# Designing an antibody against an AsnC/Lrp ligand-binding domain protein

The target is a bacterial transcription regulator AsnC/Lrp ligand binding domain-containing protein.

Target sequence: MVAAYVLIETVPGKNVKNVRGDILRIKGVKSAEYVTGPYDVVARIEAKDMTDITQIVAIKIQSIKGIAKTITLVVLT

Starting antibody Fv (VH is H:, VL is L:, each numbered sequentially from its first residue): VH: EVQLQQSGPELVKPGASVKISCKASGYISTNYFMNWVKQSHGKSLEWIGDIFWEQGVPSYNQKFKARATLTVDKSSSTAYMELRSLTSEDSAVYYCVKDNDGSYVYSSLEVWGTGTTVTVSS VL: DIVMTQSPASLAVSLGQRATISCRASKSVTILGINFLHWYQQKPGQPPKLLIYLASKLESGVPVRFSGSGSGTDFTLNIHPVEEEDVATYYCQHDIQLPYTFGSGTKLEIK

The two are predicted to dock like this:
Amino acid sequence: MVAAYVLIETVPGKNVKNVRGDILRIKGVKSAEYVTGPYDVVARIEAKDMTDITQIVAIKIQSIKGIAKTITLVVLT
Amino acid sequence: EVQLQQSGPELVKPGASVKISCKASGYISTNYFMNWVKQSHGKSLEWIGDIFWEQGVPSYNQKFKARATLTVDKSSSTAYMELRSLTSEDSAVYYCVKDNDGSYVYSSLEVWGTGTTVTVSS
Amino acid sequence: DIVMTQSPASLAVSLGQRATISCRASKSVTILGINFLHWYQQKPGQPPKLLIYLASKLESGVPVRFSGSGSGTDFTLNIHPVEEEDVATYYCQHDIQLPYTFGSGTKLEIK
């Protein structure tokens, strides 16, 4: 199992309210929280390998309306 | 092996509601979606919506959103679909369908329930 | 909504021959080389059964005489050689976005 934290910047305005909820219905997402600071949501994801982590971010998370950009922080231990 | 047993046939009047149950056996992880599919006249397949079992979060085809409610009861391993304000066009077979639980990015409809026939008669 | 168009609507094939079923999506169902397209078989009086997932991968227990191919918007299901037990209706379905939609089906019969 591999884990990562995804830092998510949302687009200002209409879709901010739903982004956490949309993330939480993605397989492999263990938590998602609104946060203060330069990013708006932090999600924790877990998957079998790094290919799955990359696909979750690139296909599932990035397809959500209201997401501007993401940064993925892979857990090393 | 996962099996999905649905509740029995329903004969109802227009304007009524129906609540169909779908009990899963052969326990697996909760990291899957339970889907609901309508089949009219033994041909047309329509996706009604799904519910993420782990988080209890539903989503709906806009066509059904005003009249359908999807829920899960984790303690009994049972998913439910309620469909309200029935018309004769709702006469169909309704399936619950578990998607694959070995993938994070696609949702193939892996295990189909036994089907529940709903007949709406005036 | 993505419209899934199947052709032909019905098909009659002699035993041992090849059946070819087409599915076309109104919008690409491919992301990063992954084809979000699945095939189902429904025999009379039974629920549908998953046959092929991700356009070309056989579900466990499905005979190798079934094969799938395609990408983007155009996909094909092949059955070769056709056997009597293959009499069924075949559906394509995408899951690239909500709502998921199905093709209208192709009924396979034996000549």

Every structure and every effect on binding described here is computed from models, and none has been tested by experiment.

## Step 1: H:Val57→Thr

Problem: H:Val57 lies in CDR-H2 of the starting design, which is the current lead. What happens when this nonpolar side chain becomes Thr, similar in size but carrying a hydroxyl?

Solution: The substitution is predicted to be neutral, and the current lead stays as it is. H:Val57 packs against target Arg25, whereas H:Thr57 only grazes it. H:Phe52, a neighbor in the same loop, also loses its packing on target Ile26. The likely reading is that this contact contributes little.

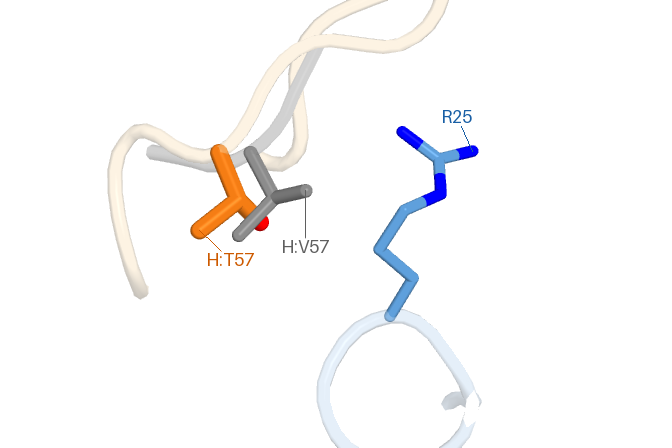
Close-up of H:Val57→Thr with target Arg25; the old side chain is gray, the new one orange and the target's residues blue. The close-ups each come from a single predicted structure, whose polar contacts are dashed; the text goes by what most predictions agree on, which may be fewer bonds.

## Step 2: H:Ser59→Thr / H:Asp99→Thr / L:Phe36→Gly

Problem: Three loops change at once: CDR-H2, CDR-H3 and CDR-L1. How does the current lead respond to a slightly larger hydroxyl residue, the loss of an acid and the loss of an aromatic ring?

Solution: The predicted effect is strongly negative, so the three are dropped. In the current lead, H:Ser59 hydrogen-bonds to target Arg25, H:Asp99 forms a salt bridge with target Lys27, and L:Phe36 packs on target Ile59. With the substitutions, the model finds no placement it can trust. Thr cannot replace the charge of Asp, nor Gly the bulk of Phe, but the step cannot show which loss matters most.

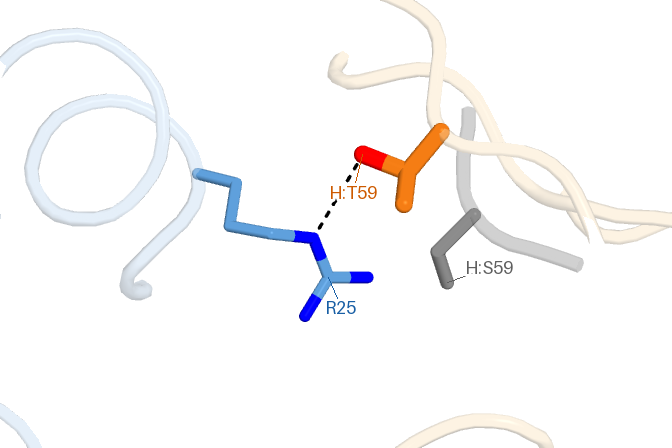
Close-up of H:Ser59→Thr with target Arg25.

## Step 3: H:Asn31→Val / H:Ser103→Gln / H:Tyr104→Gly

Problem: One substitution falls in CDR-H1 and two fall side by side in CDR-H3. What do a nonpolar residue at 31, a longer polar one at 103 and a bare glycine at 104 do together?

Solution: This combination is computed to be highly unfavorable and is not kept. Before it, H:Asn31 packs on target Lys27, H:Ser103 gives that lysine a backbone hydrogen bond, and H:Tyr104 covers target Lys27, Gly28, Ala47, Asp52 and Ile56. Afterward the modeled pose is unreliable. Removing the broad tyrosine probably costs something, though its share cannot be separated here.

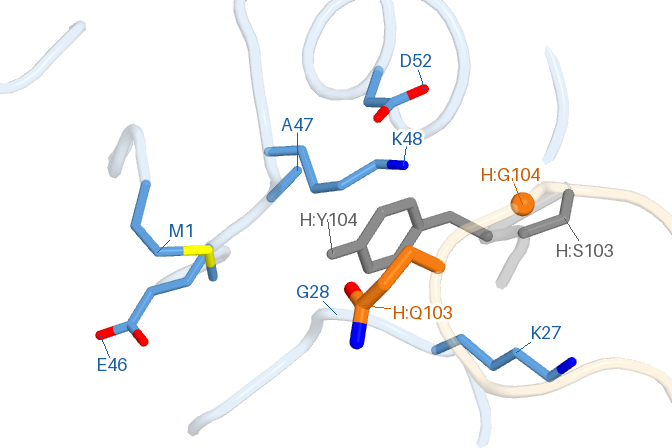
Close-up of H:Tyr104→Gly and H:Ser103→Gln, the variant laid onto the earlier design's pose, with target Met1, Lys27, Gly28, Glu46, Ala47, Lys48 and Asp52.

## Step 4: H:Gln55→His

Problem: H:Gln55 is a polar residue in CDR-H2. Does exchanging its flexible amide for the imidazole ring of His alter binding?

Solution: Predicted affinity increases, and H:His55 joins the current lead. H:Gln55 makes only light contact with target Leu24, Val29 and Lys30. H:His55 packs on Leu24 and Lys30, and its side chain hydrogen-bonds to the backbone of Val29. Elsewhere, H:Asn31 and H:Tyr104 gain side-chain hydrogen bonds to the backbones of target Gly28 and Lys48, and H:Ser59 now packs on Arg25. A ring that can both pack and hydrogen-bond plausibly suits this spot.

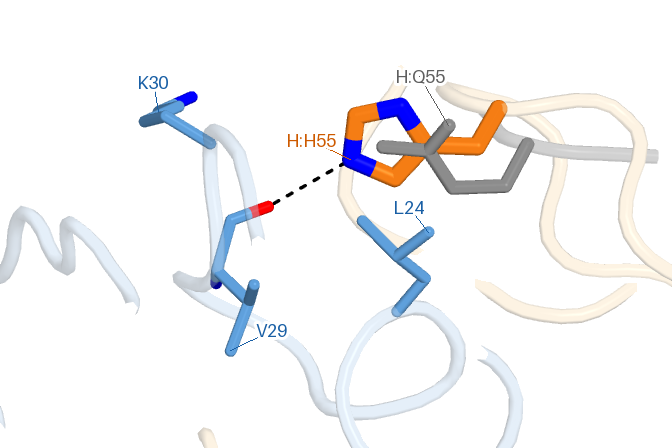
Close-up of H:Gln55→His with target Leu24, Val29 and Lys30.

## Step 5: H:Val105→Ile

Problem: H:Val105 sits in CDR-H3. What does one extra methylene group do?

Solution: The variant is predicted to bind better and becomes the current lead. H:Val105 packs on target Gln55 and Lys60; H:Ile105 keeps both and adds Ile59. The backbone of H:Val57 also gains a hydrogen bond to target Arg25. The larger nonpolar side chain probably buries more surface against the target.

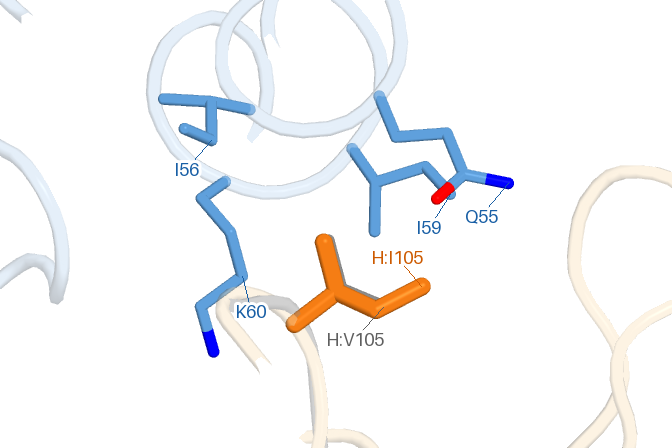
Close-up of H:Val105→Ile with target Gln55, Ile56, Ile59 and Lys60.

## Step 6: H:Tyr104→Glu

Problem: Target Lys48 is near H:Tyr104 in CDR-H3. What if the aromatic residue becomes an acid?

Solution: The substitution is predicted to be severely deleterious, and Tyr stays. H:Glu104 does form a salt bridge with Lys48, but the packing on target Lys27, Gly28, Ala47, Asp52 and Ile56 disappears and the whole pose shifts. H:Asn31 loses its contacts with Lys27 and Gly28, and H:Asp50 its salt bridge with Arg25. New contacts from H:Asn100 and H:Ile105 do not compensate. One ion pair seems a poor trade for a broad aromatic surface.

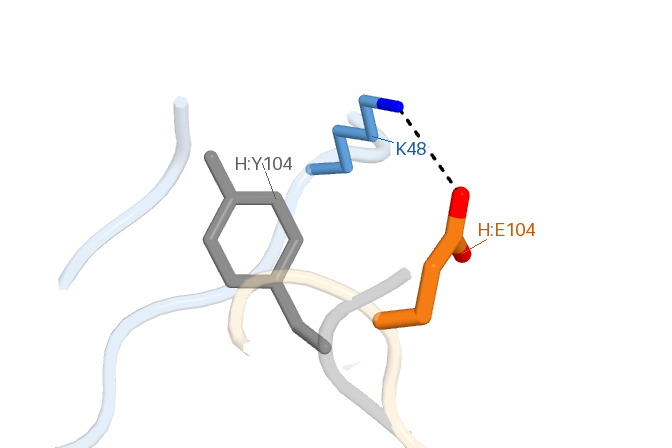
Close-up of H:Tyr104→Glu, the old binder laid onto the new pose, with target Lys48.

## Step 7: H:Ile105→Thr

Problem: Back at 105 in CDR-H3, how does the current lead fare when Ile becomes the smaller, more polar Thr?

Solution: It is predicted to bind far worse, so Ile remains. H:Thr105 still packs on target Gln55 and gains a backbone hydrogen bond to Lys60, but its packing on Ile59 and Lys60 is gone. Hydrogen bonds from H:Val57, H:Tyr104 and H:Tyr106 are lost too. The drop fits a position that needs nonpolar bulk.

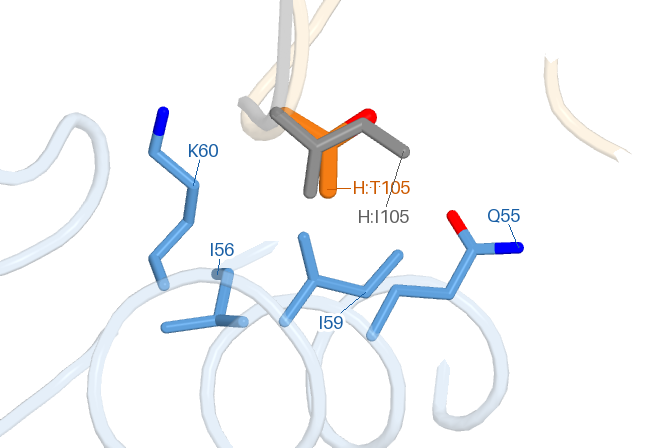
Close-up of H:Ile105→Thr with target Gln55, Ile56, Ile59 and Lys60.

## Step 8: H:Phe33→Leu / H:Ser103→Gly / L:Ile31→Leu

Problem: CDR-H1 gives up an aromatic ring, CDR-H3 a hydroxymethyl group, and CDR-L1 swaps one nonpolar residue for another. What is the net effect?

Solution: The set is computed to be favorable, and all three substitutions enter the current lead. H:Phe33 packs on target Arg25 and Lys27, while H:Leu33 touches them only lightly. H:Gly103 keeps the backbone hydrogen bond to Lys27, and L:Leu31 still packs on Ile59. H:Asn100 gains a hydrogen bond to Lys27, as H:Val57 loses its own to Arg25. These contacts do not clearly explain the gain, and no single substitution can claim it.

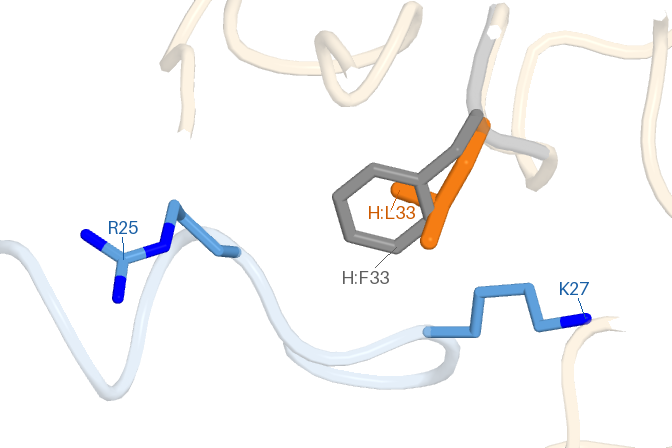
Close-up of H:Phe33→Leu with target Arg25 and Lys27.

## Step 9: H:Asn31→Asp

Problem: H:Asn31, in CDR-H1, lies close to target Lys27. What does a negative charge of nearly the same size do there?

Solution: Predicted affinity decreases, and Asn is retained. H:Asp31 keeps the side-chain hydrogen bond to the backbone of target Gly28 but no longer packs on Lys27, and H:Asn100 loses its backbone hydrogen bond to that lysine. Opposite charge alone would suggest a benefit, so the lost contacts are the likelier guide.

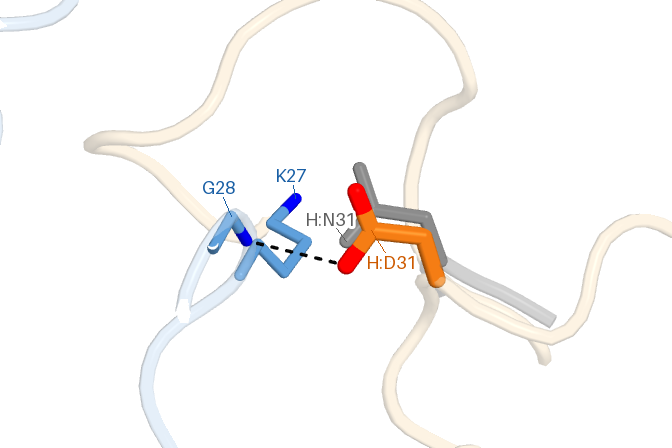
Close-up of H:Asn31→Asp with target Lys27 and Gly28.

## Step 10: H:Leu33→Ile

Problem: H:Leu33 in CDR-H1 can be exchanged for its isomer. Does moving the branch matter?

Solution: The substitution is predicted to be neutral, and Leu stays in the current lead. H:Leu33 only brushes target Arg25 and Lys27; H:Ile33 packs on Lys27. The added contact brings no clear predicted gain, perhaps because the two side chains are so alike in size and polarity.

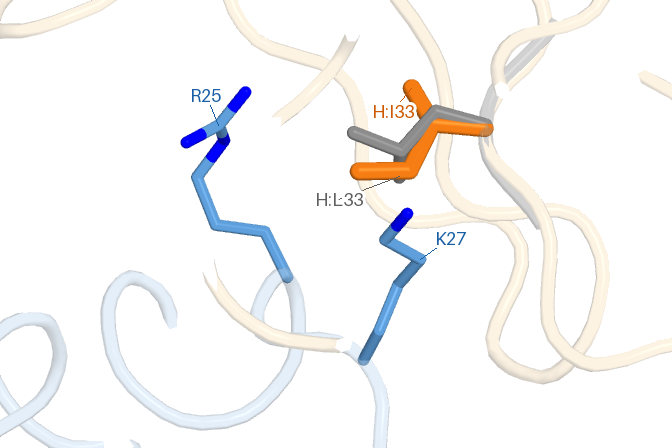
Close-up of H:Leu33→Ile with target Arg25 and Lys27.

## Step 11: L:Phe36→Lys

Problem: L:Phe36 belongs to CDR-L1. What follows when its ring is replaced by a long, positively charged chain?

Solution: The predicted effect is negative, and Phe is kept. In the current lead L:Phe36 makes slight contact with target Ile59. L:Lys36 instead brings its charge close to target Lys60, and repulsion between like charges probably contributes to the loss.

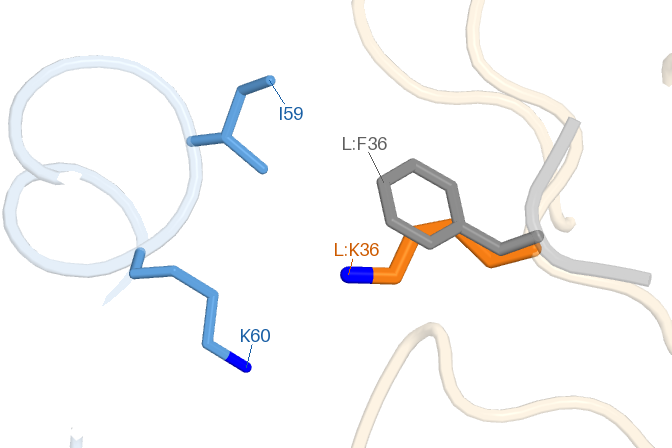
Close-up of L:Phe36→Lys with target Ile59 and Lys60.

## Step 12: H:Ile105→Leu

Problem: Leu has the same size and nonpolar character as Ile. Is it equivalent at 105 in CDR-H3?

Solution: No: it is predicted to bind worse, and Ile stays. H:Leu105 still packs on target Gln55 and Lys60 but exchanges Ile59 for Ile56, and H:Asn100 loses a hydrogen bond to Lys27. Since bulk and polarity match, side-chain shape is the probable difference.

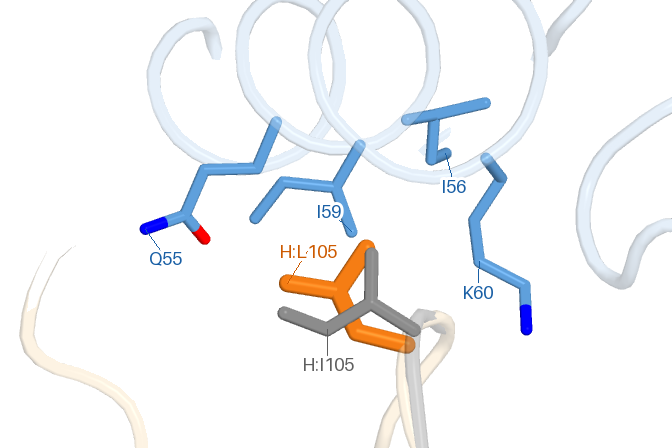
Close-up of H:Ile105→Leu with target Gln55, Ile56, Ile59 and Lys60.

## Step 13: H:Tyr32→Asp

Problem: H:Tyr32 is in CDR-H1, again near target Lys27. How does an acid perform in place of the ring?

Solution: This substitution is computed to be unfavorable and is set aside. H:Tyr32 touches Lys27 lightly, and H:Asp32 holds no steady contact with the target. H:Leu33 gains packing on Lys27, but H:Asn31 loses its own, H:Glu54 its salt bridge with Lys30, and H:His55 its packing on Leu24. The small acid evidently does not replace the aromatic ring.

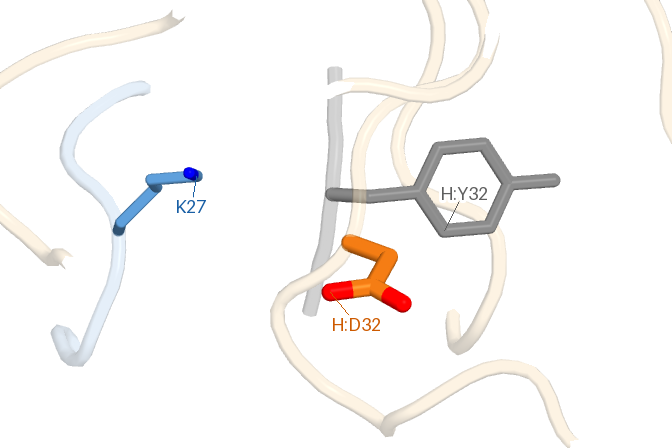
Close-up of H:Tyr32→Asp with target Lys27.

## Step 14: H:Asp99→Phe

Problem: H:Asp99 sits in CDR-H3. What happens if its charge gives way to a large aromatic ring?

Solution: The predicted effect is heavily negative, and Asp is retained. H:Asp99 packs on target Lys27 and forms a salt bridge with it; with Phe, the model no longer yields a dependable pose. Phe carries no charge to pair with the lysine, which probably accounts for much of the loss.

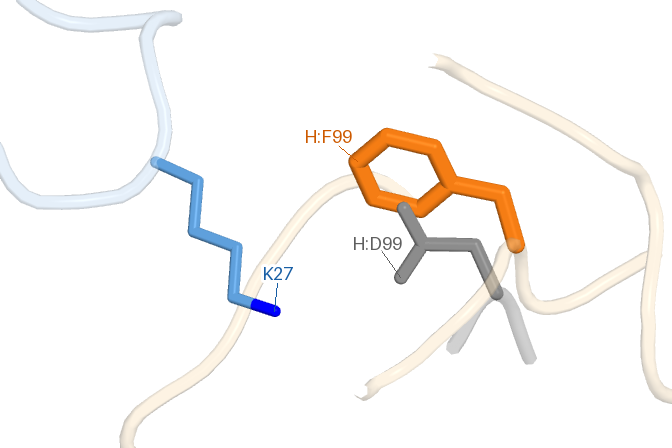
Close-up of H:Asp99→Phe with target Lys27.

## Step 15: H:Glu54→Ser / H:Gly102→Asp / L:Phe36→Tyr

Problem: An acid leaves CDR-H2, another enters CDR-H3, and a ring in CDR-L1 gains a hydroxyl. Where does the balance fall?

Solution: The set is predicted to bind far worse and is rejected. H:Glu54 loses its salt bridge with target Lys30, leaving H:Ser54 a faint touch, while H:Asp102 gains one with Lys48. L:Tyr36 grazes Ile59 much as Phe does. Packing by H:Asn31 on Lys27 and H:Ser59 on Arg25 vanishes, despite new contacts from H:Leu33, H:Ile105 and L:Ile34. The new ion pair does not offset the rest, but the blame cannot be divided.

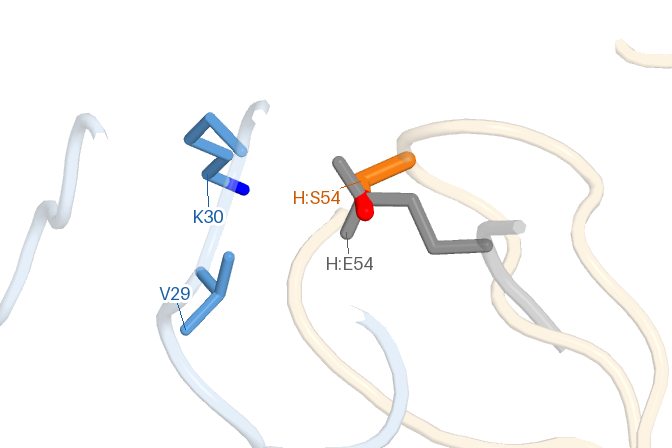
Close-up of H:Glu54→Ser with target Val29 and Lys30.

## Step 16: H:Tyr32→Lys

Problem: CDR-H1 position 32 now receives a positive charge. How does Lys compare with the Tyr of the current lead?

Solution: It is predicted to be deleterious, and Tyr stays. H:Lys32 has no steady target contact, H:Asn31 loses both its packing on Lys27 and its hydrogen bond to the backbone of Gly28, and H:Glu54 loses its salt bridge with Lys30. Asp also fails in prediction here, so charge repulsion alone is not a sufficient explanation; loss of the aromatic ring fits both.

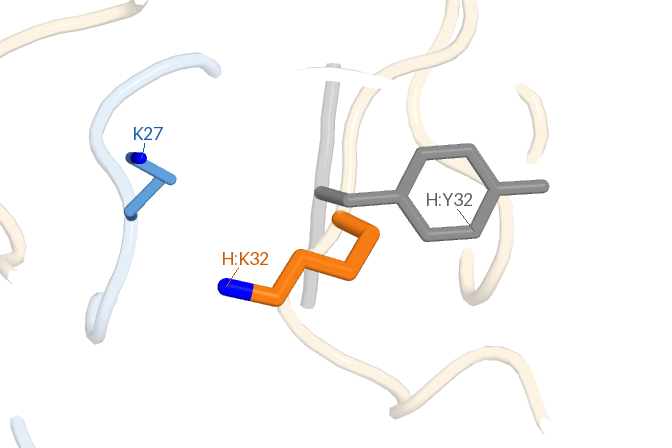
Close-up of H:Tyr32→Lys with target Lys27.

## The final design

The best design is the lead from step 8, which combines H:Phe33→Leu, H:Gln55→His, H:Ser103→Gly, H:Val105→Ile and L:Ile31→Leu. It is predicted to bind far better than the starting antibody.

Final sequence: VH: EVQLQQSGPELVKPGASVKISCKASGYISTNYLMNWVKQSHGKSLEWIGDIFWEHGVPSYNQKFKARATLTVDKSSSTAYMELRSLTSEDSAVYYCVKDNDGGYIYSSLEVWGTGTTVTVSS VL: DIVMTQSPASLAVSLGQRATISCRASKSVTLLGINFLHWYQQKPGQPPKLLIYLASKLESGVPVRFSGSGSGTDFTLNIHPVEEEDVATYYCQHDIQLPYTFGSGTKLEIK

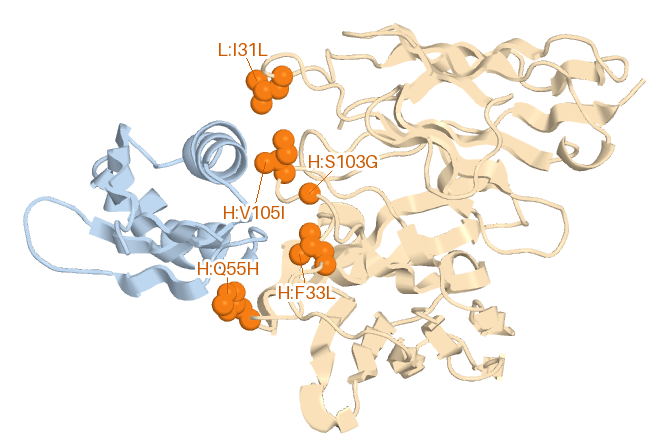
The whole final complex, with the target pale blue, the binder pale orange and the side chains that differ from the start as orange spheres.

## What this target wants from a binder

The predictions favor a heavy chain that matches a basic stretch of the target, Arg25 to Lys30, with well-placed acids. H:Asp99 pairs with Lys27, and its replacement by Phe alone is severely unfavorable in the models. H:Glu54 pairs with Lys30, though its removal was tried only in company. Acids are not welcome everywhere: at 31, 32 and 104 they are predicted to hurt.

Position 104 favors the broad aromatic surface of Tyr, and 32 also favors Tyr over either charge. Position 105 wants a nonpolar side chain of the right shape: Ile is predicted to surpass Val and Leu, and Thr falls far behind. His suits 55, where it packs and hydrogen-bonds, and Asn suits 31. Positions 57 and 33 look more forgiving, since Thr at 57 and Ile at 33 change little.

On the light chain, nonpolar residues at 31 and 32 pack on Ile59. Phe is the safest choice at 36, where Lys, near Lys60, is predicted to weaken binding; Gly and Tyr there were tried only within unfavorable sets. Above all, the predictions advise against trading broad packing for a single new salt bridge.